# Substitutions in a minibinder designed against a Caulobacter Cu-Zn superoxide dismutase

The surface covered by the binder was a stretch of β-sheet and its flanking loops on a Cu-Zn superoxide dismutase from an unclassified Caulobacter. It offered an exposed strand edge, several aromatic and aliphatic side chains, and a few charges. The binder, 83 residues long, met it mainly with a helix and its fourth strand. Nothing was measured in a laboratory: the structures were predicted, and every effect was judged from the computed quality of the interface.

Target sequence: MAAAPAPAPAAKPAAAEPAPKPAATAELKDASGATVGTATIFEGPGGLLMRIEAGGIPSGWHGVHFHEKGVCTPPDFASAGAHIKAGDHLHGLLNPKGHEAGDLPNLWADGGGRVEMAVWSNSVSVKGAEGRPALLDADGSAVVIHANPDDQHNQPTGNSGGRIVCGVVKAAG

Starting binder: QDEDEEYERLPIDIELTKDGDNKPVLDEVYIYRDPESRVLFVEVRFNRKNKLSDEQLFKVLQKLYEYFAPKTDYEVNVSYIKR

Backbone model:
């Protein structure tokens, strides 16, 4: 009596995926409550892409993070809470004990205050895929741009300073 | 940038799918490997006037992630910053 061989798993090579539709967006507002831009978020396998387009941002480098609460109360945006955590990990993409799930590379604003950035994150998800914190959980999340560059190591925010832009992450509809 | 360290420039020409018309994909891809944090930073630079569509950005960054992730035990961080 011979057991039938299990079929070989036919893991087809990943075909080129069609362009994704946005899964979430955030309207970015400055401390006066004025809209300065948009974050657009696309869910993909094993991660997400966030695209940021903004204007009116002081020229230079700025820290940018996902924060744990979907509330952007001007002018200081303290309502957004802390960065989205990853267990005991400290803040910073350059920290050997890092990083937090909400940590992202710095954002560049040109001499005219314009920002165009995109980043792939494998640390968060829109709805909680594969143990990654969800941007759209019960408390929501926010995209926050800080006044100064994030040094990616010092606590709690890499000396990135005050929050100058905040946007509540909402499901794309 | 997080730091003013050396970047290894790679001449990677990542084909974008049928959203277009055979235009060149990227100007430059830079990588920086940080042994302390064990993060591999992959930065796309595009110094042309053309604005990348959401589809182009998704495909480029996802393909870069998928290219580098199996080749290292470092965490791969991929970004695009227009400068």
């Amino acid at each position: 009596m011979a057991a039938a061989p299990a079929p070989a798993p036919a893991a087809k090579p990943a075909a080129a995926e069609p362009a994704p539709k946005p899964a979430a967006t955030a309207e970015l507002k400055d401390a006066s409550g004025a809209t300065v831009g948009t974050a657009t978020i696309f869910e993909g396998p094993g991660g997400l892409l966030m695209r940021i387009e903004a204007g009116g941002i002081p020229s230079g480098w700025h820290g940018v993070h996902f924060h744990e609460k979907g509330v952007c109360t001007p002018p200081d945006f303290a309502s957004a809470g802390a960065h989205i955590k990853a267990g005991d990990h400290l803040h910073g993409l350059l920290n050997p004990k890092g990083h937090e799930a909400g940590d992202l590379p710095n954002l560049w604003a040109d001499g005219g205050g314009r920002v165009e950035m995109a980043v792939w994150s494998n640390s968060v998800s829109v709805k909680g895929a594969e143990g990654r914190p969800a941007l759209l959980d019960a408390d929501g999340s926010a995209v926050v741009i800080h006044a100064n560059p994030d040094d990616q190591h010092n606590q709690p925010t890499g000396n990135s300073g005050g929050r100058i832009v905040c946007g509540v992450v909402k499901a794309a509809g | 940038q997080d730091e003013d360290e050396e970047y290894e420039r790679l001449p990677i020409d990542i084909e974008l799918t049928k959203d277009g018309d055979n235009k060149p994909v990227l100007d430059e891809v830079y990588i920086y490997r940080d042994p302390e944090s064990r993060v591999l930073f992959v930065e796309v630079r595009f110094n042309r006037k053309n604005k990348l569509s959401d589809e182009q950005l998704f495909k480029v960054l996802q393909k870069l992630y998928e290219y580098f992730a199996p080749k290292t035990d470092y965490e791969v961080n991929v970004s695009y910053i227009k400068r």

At each step a script made substitutions in the template, meaning the best design up to that point, and the variant was compared with that template.

Step 1. Asp54Tyr/Leu57Glu/Leu61Arg/Glu75Gln changed the binder's helix and fourth strand. Asp54 had touched the target's Phe42 and formed a salt bridge with its Arg51. Leu57 had rested on the target's Arg51 and Ala118, Leu61 on its Leu49 and Ala118, and Glu75 had hydrogen-bonded to its His99. With these substitutions present, the binder's hold was predicted to loosen, and the template stayed. The variant could not be placed reliably. Putting charges where leucines had covered a largely nonpolar surface was a plausible cost, though no single change could be blamed.

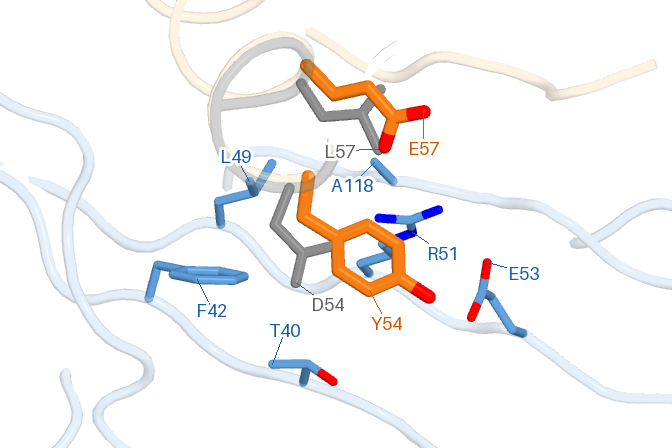
Asp54Tyr and Leu57Glu superimposed near the target's Phe42, Leu49, Arg51 and Ala118, with old side chains gray, new ones orange and target residues blue. The close-ups each come from a single predicted structure, whose polar contacts are dashed; a bond that most other predictions lack is treated as absent in the text.

Step 2. Glu8Lys reversed a charge in the binder's first strand, where the glutamate had made no lasting contact with the target. There was reason to expect stronger binding, and this variant became the template. The lysine made no lasting contact either, so the interface offered no explanation. An effect on the binder's own fold or overall charge was possible.

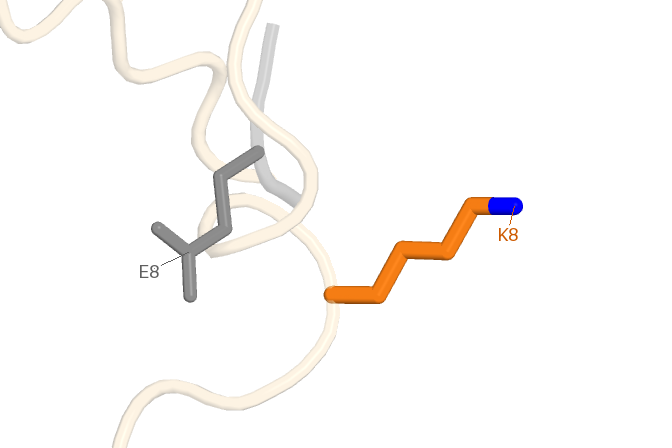
Glu8Lys, with no target residue near enough to be drawn.

Step 3. Ser37Leu/Ile81Arg altered a binder loop and the fourth strand. Ser37 had hydrogen-bonded to the backbone of the target's Leu93 and touched its Leu94, while Ile81 had leaned on the target's Trp61. Predicted engagement of the target waned sharply, and the pair was dropped. No dependable model of the complex emerged. Leucine has no hydroxyl to offer a backbone, and arginine brought a long, charged chain to a nonpolar contact, so either could have been responsible.

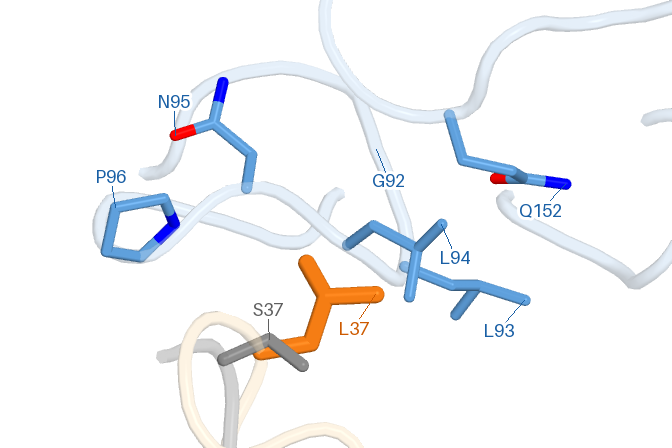
Ser37Leu superimposed beside the target's Leu93, Leu94, Asn95 and Pro96.

Step 4. Leu52Gln/Lys82Leu affected two binder loop residues. The backbone of Leu52 had hydrogen-bonded to the target's Arg51, and Lys82 had lain against the target's Glu116, pairing with it backbone to backbone. With both substitutions in place, the modelled hold loosened greatly, and neither was kept. Where the variant would sit was uncertain. Backbone bonds can survive a change of side chain, so the loss may have come from disturbed loop geometry or from removing a positive charge beside Glu116.

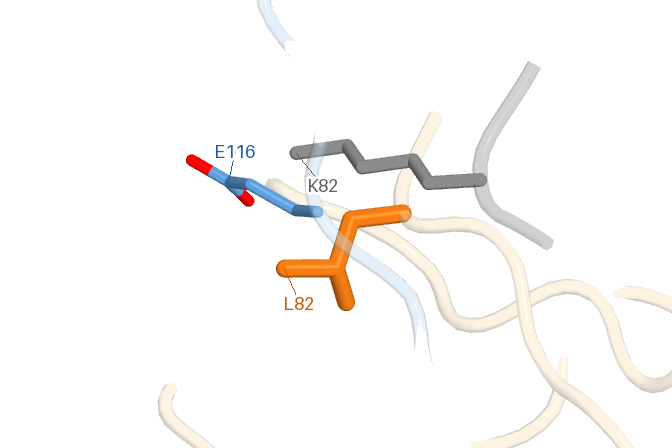
Lys82Leu next to the target's Glu116.

Step 5. Asn77Glu replaced a residue in the binder's fourth strand that had rested on the target's Pro105. There was reason to expect much weaker binding, so the template was unchanged. No trustworthy arrangement of the complex was found. Because this substitution came alone, it suggested that a negative charge was poorly suited to the spot, perhaps because a carboxylate would lose water against the proline without gaining a partner.

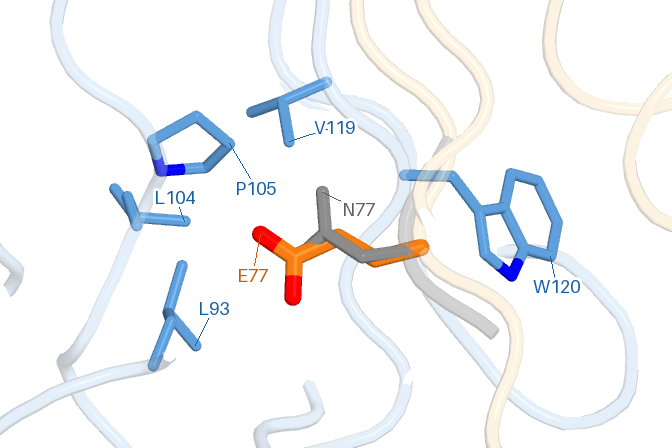
Asn77Glu superimposed near the target's Leu93, Pro105 and Val119.

Step 6. Phe41Trp/Tyr80Met exchanged two of the binder's aromatic residues. Phe41, in the third strand, had lain against the target's Leu93 and Leu94. Tyr80, in the fourth, had covered the target's Glu116, Met117 and Ala118 and shared a backbone hydrogen bond with Ala118. Computed engagement fell steeply, and the variant was set aside. Its position on the target was unresolved. The larger tryptophan may have crowded the leucines, or the flexible methionine may have been a poor stand-in for a flat ring.

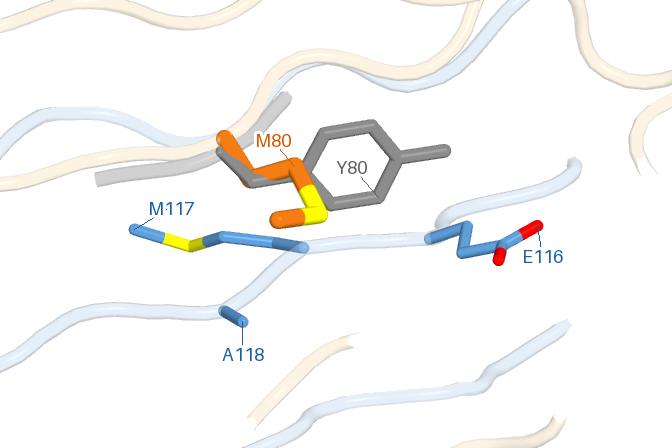
Tyr80Met superimposed along the target's Glu116, Met117 and Ala118.

Step 7. Asp54Glu/Phe58Tyr made two chemically conservative changes in the binder's helix. Asp54 had touched the target's Phe42 and paired with its Arg51, and Phe58 had sat among the target's Phe42, Leu49 and Trp120. Given this pair, the hold was predicted to loosen greatly, and the template stood. The binder again lacked a well-defined placement. Each substitution lengthened a side chain, which hinted that room was limited, and the tyrosine also brought a hydroxyl into nonpolar surroundings.

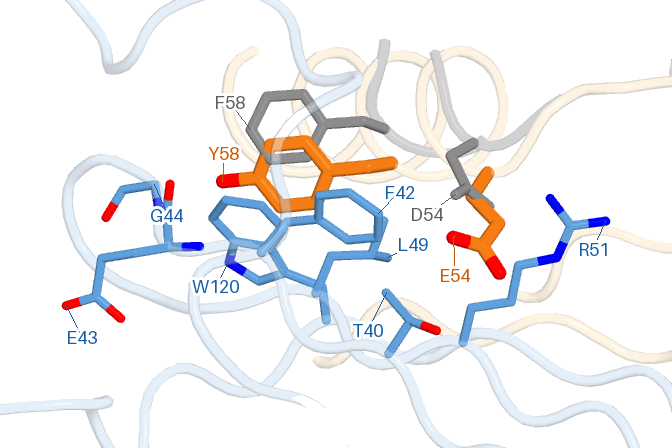
Phe58Tyr and Asp54Glu superimposed near the target's Phe42, Leu49, Arg51 and Trp120.

Step 8. Asp34Ser/Asn77Phe changed the binder's second and fourth strands. Asp34 had touched the target's Leu94, and Asn77 its Pro105. There was reason to expect much stronger binding, and both substitutions entered the template. Ser34 only grazed the target's Leu93 and Leu94, whereas Phe77 reached its Leu93, His99, Pro105 and Ser121. The binder also shifted, bringing its Ser37 against the target's Asn95, its Glu55 against Pro20, and its Glu75 into a hydrogen bond with Ser123. A ring filling a partly nonpolar hollow would fit both this result and step 5, but removing the charge beside Leu94 may also have contributed.

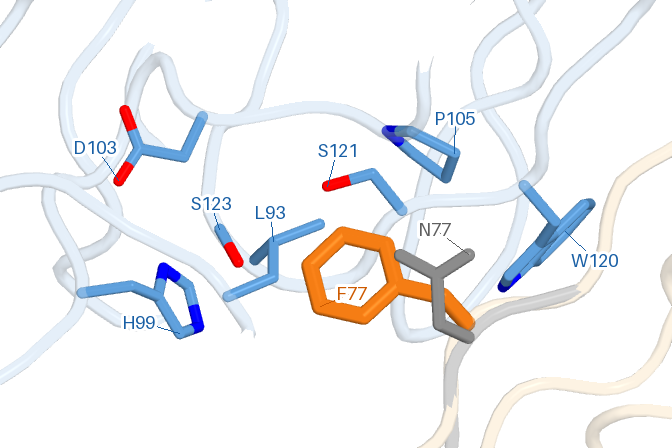
Asn77Phe among the target's Leu93, His99, Pro105 and Ser121.

Step 9. Phe58Met/Val76Thr involved the binder's helix and fourth strand. Phe58 now lay against the target's Pro20, Phe42, Glu43, Gly44 and Trp120, while Val76 only brushed its Asn122. Predicted engagement dropped sharply, and the pair was discarded. The complex could not be modelled with any certainty. Losing the ring might have mattered, but so might placing a polar threonine where valine could have been supporting the binder's own fold.

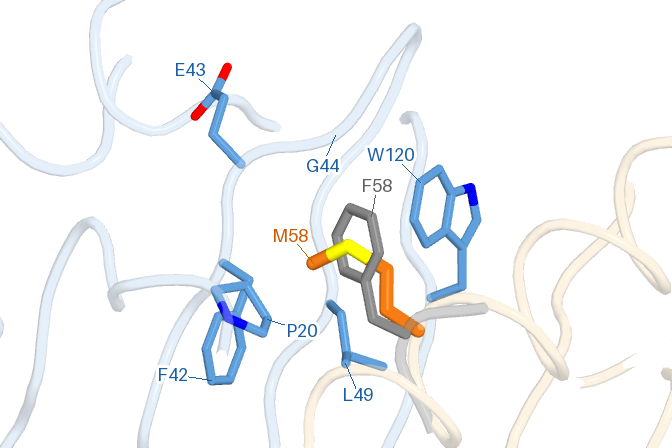
Phe58Met near the target's Pro20, Phe42, Leu49 and Trp120.

Step 10. Asp54Tyr was made alone, replacing the helix residue that touched the target's Phe42 and formed a salt bridge with its Arg51. With the tyrosine present, the computed hold loosened greatly, and the aspartate stayed. Tyr54 lay against both target residues, but the salt bridge was gone. The binder's Lys51 also lost its salt bridge to the target's Glu53, and the binder's Leu52 lost its backbone hydrogen bond to the target's Arg51. The bulky ring had probably pushed this neighbouring loop away.

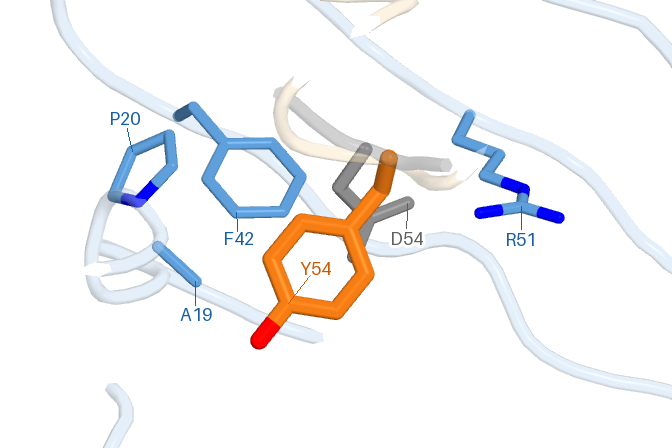
Asp54Tyr beside the target's Phe42 and Arg51.

Step 11. Phe58Met/Gln62Met changed positions a turn apart on the binder's helix. Phe58 had spanned the target's Pro20, Phe42, Glu43, Gly44 and Trp120, and Gln62 had also touched Trp120. There was reason to expect binding neither stronger nor weaker, so the template was retained. Met58 met the target's Pro20, Phe42 and Leu49, and Met62 its Pro45 and Trp120. The binder's Tyr32 gained contact with the target's Leu94, while its Tyr65 no longer packed against Asn122. Methionine could apparently serve at position 58, which cast suspicion on Val76Thr in step 9, unless Met62 was compensating here.

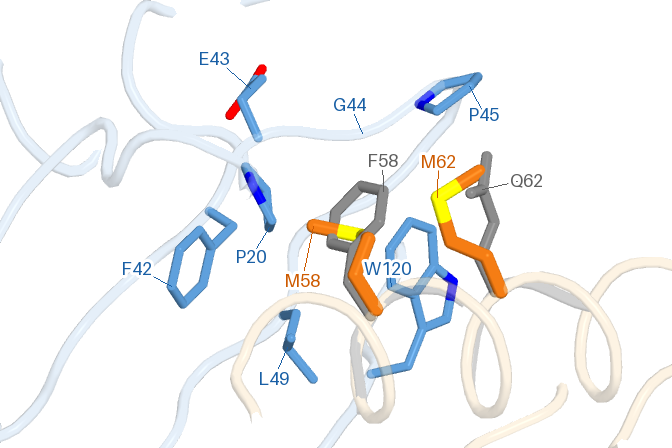
Phe58Met and Gln62Met near the target's Phe42, Pro45, Leu49 and Trp120.

Step 12. Leu57Trp/Ile81Ala enlarged one binder side chain and shortened another. Leu57 had rested on the target's Arg51 and Ala118, and Ile81 on its Trp61 and Trp108. Modelled engagement waned, and the variant was not adopted. Trp57 kept the same neighbours, but Ala81 reached only Trp61. The binder shifted, losing the bond from its Leu52 to the target's Arg51 and the packing of its Tyr80 on Ala118. Crowding by the tryptophan and a gap left by the alanine were both plausible causes.

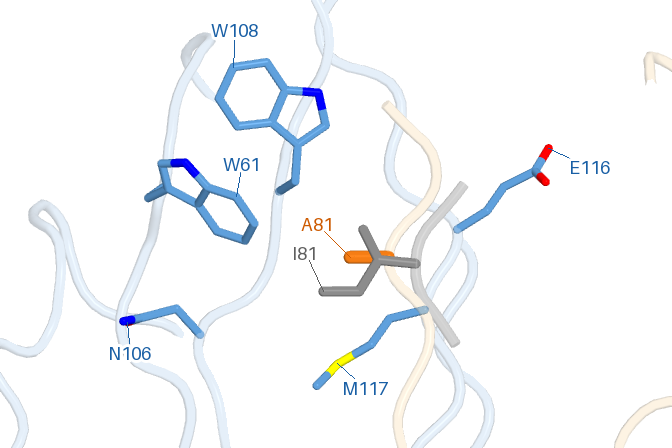
Ile81Ala near the target's Trp61 and Trp108.

Step 13. Glu55Arg reversed the charge of a binder helix residue that had touched the target's Ala19 and Pro20. With the arginine present, the binder was predicted to hold about as before, and the template stayed. Arg55 still touched Ala19, gave up Pro20, and hydrogen-bonded to the backbone of the target's Glu17. This peripheral position seemed to accept either charge, perhaps because the neighbouring target segment was flexible.

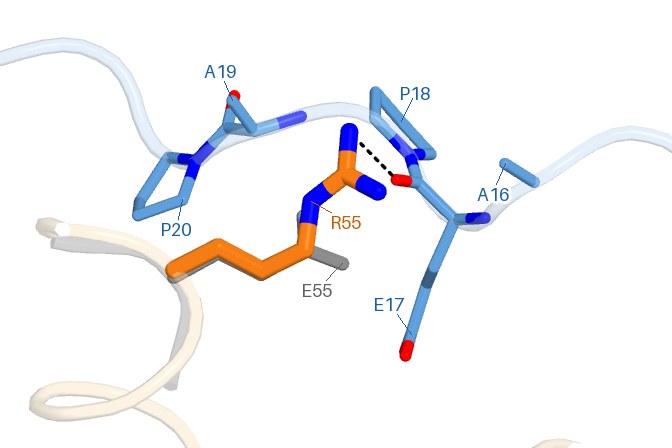
Glu55Arg alongside the target's Glu17, Ala19 and Pro20.

Step 14. Lys51Arg/Tyr65Asn/Ser79Thr/Lys82Arg was spread across the interface. The binder's Lys51 had formed a salt bridge with the target's Glu53, close to the like charge of the target's Arg51. Tyr65 had touched the target's Trp120 and Asn122, hydrogen-bonding to the latter. Ser79 had met its Val119, and Lys82 had lain along its Glu116. There was reason to expect stronger binding, and all four substitutions were carried forward. The binder's new Arg51 kept the salt bridge and also packed against the target's Arg51. Asn65 preserved the Trp120 contact and the hydrogen bond, Thr79 reached Pro105 as well as Val119, and Arg82 formed a salt bridge with Glu116. The broad arginine head groups and the extra methyl of threonine may all have helped, but none was tested alone.

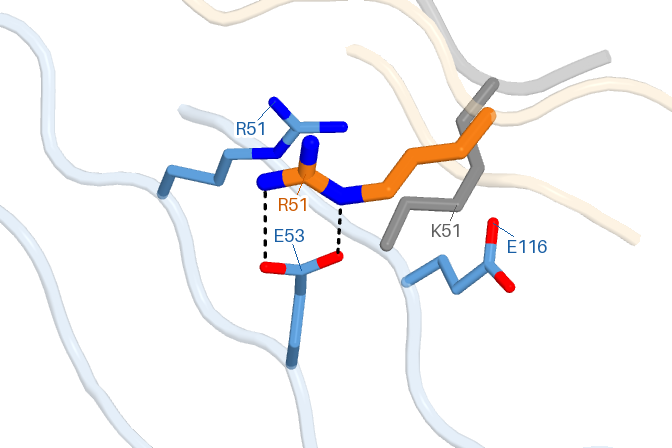
The binder's Lys51Arg near the target's Arg51, Glu53 and Glu116.

Step 15. Asp54Ser shortened the binder helix residue that touched the target's Phe42 and paired with its Arg51. Predicted engagement persisted essentially unchanged, and the template kept its aspartate. Ser54 still touched Phe42 and replaced the salt bridge with a hydrogen bond to Arg51. Taken with step 10, this suggested that small size and a polar group mattered more here than negative charge.

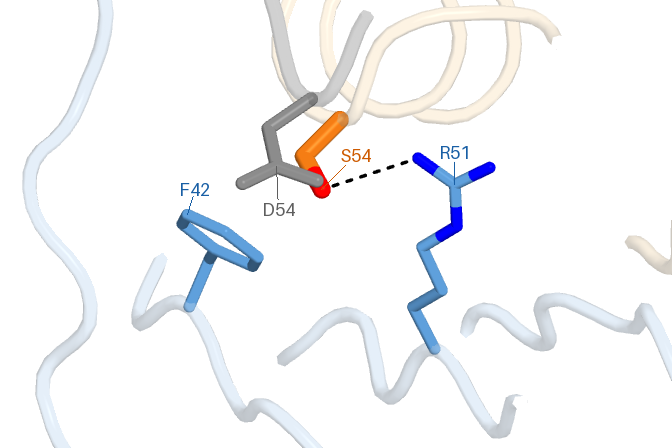
Asp54Ser beside the target's Phe42 and Arg51.

The best design overall was the template from step 14, carrying Glu8Lys/Asp34Ser/Lys51Arg/Tyr65Asn/Asn77Phe/Ser79Thr/Lys82Arg. Its interface was modelled with confidence, and it was predicted to bind far better than the starting design.

Final binder: QDEDEEYKRLPIDIELTKDGDNKPVLDEVYIYRSPESRVLFVEVRFNRKNRLSDEQLFKVLQKLNEYFAPKTDYEVFVTYIRR

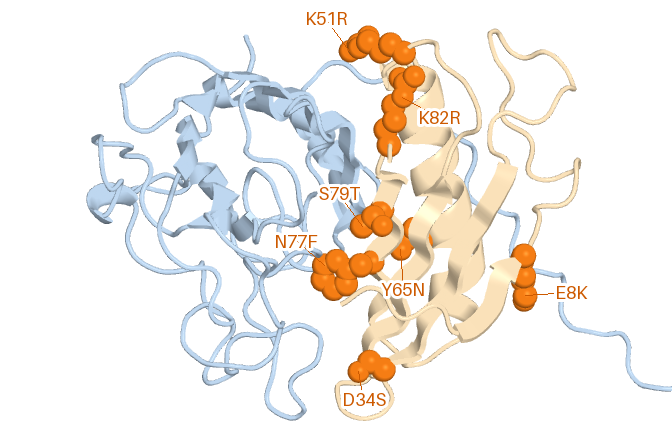
The whole final complex, with the target pale blue, the binder pale orange and the side chains that differ from the start shown as orange spheres.

The predictions favored a binder that extended the target's sheet, with the backbones of binder residues 78, 80 and 82 bonded to the target's Trp120, Ala118 and Glu116. Along that strand, the preferred design had phenylalanine at 77 against the target's Leu93, His99 and Pro105, threonine at 79, tyrosine at 80, and isoleucine at 81 against its Trp61 and Trp108. On the helix, nonpolar side chains at 57, 58 and 61 covered the target's Phe42, Leu49, Ala118 and Trp120, and a small polar residue at 54 faced its Arg51. At the margins, binder arginines at 51 and 82 met the target's Glu53 and Glu116, while the binder's Ser37 and Phe41 held the Leu93 loop.

The clearest things to avoid, according to the predictions, were a negative charge at binder position 77 and a bulky ring at 54. Charges at 57, 61 or 81, enlarged rings at 41 or 58, and threonine at 76 also appeared in poorer variants, but only alongside other substitutions, so the evidence against them was weaker.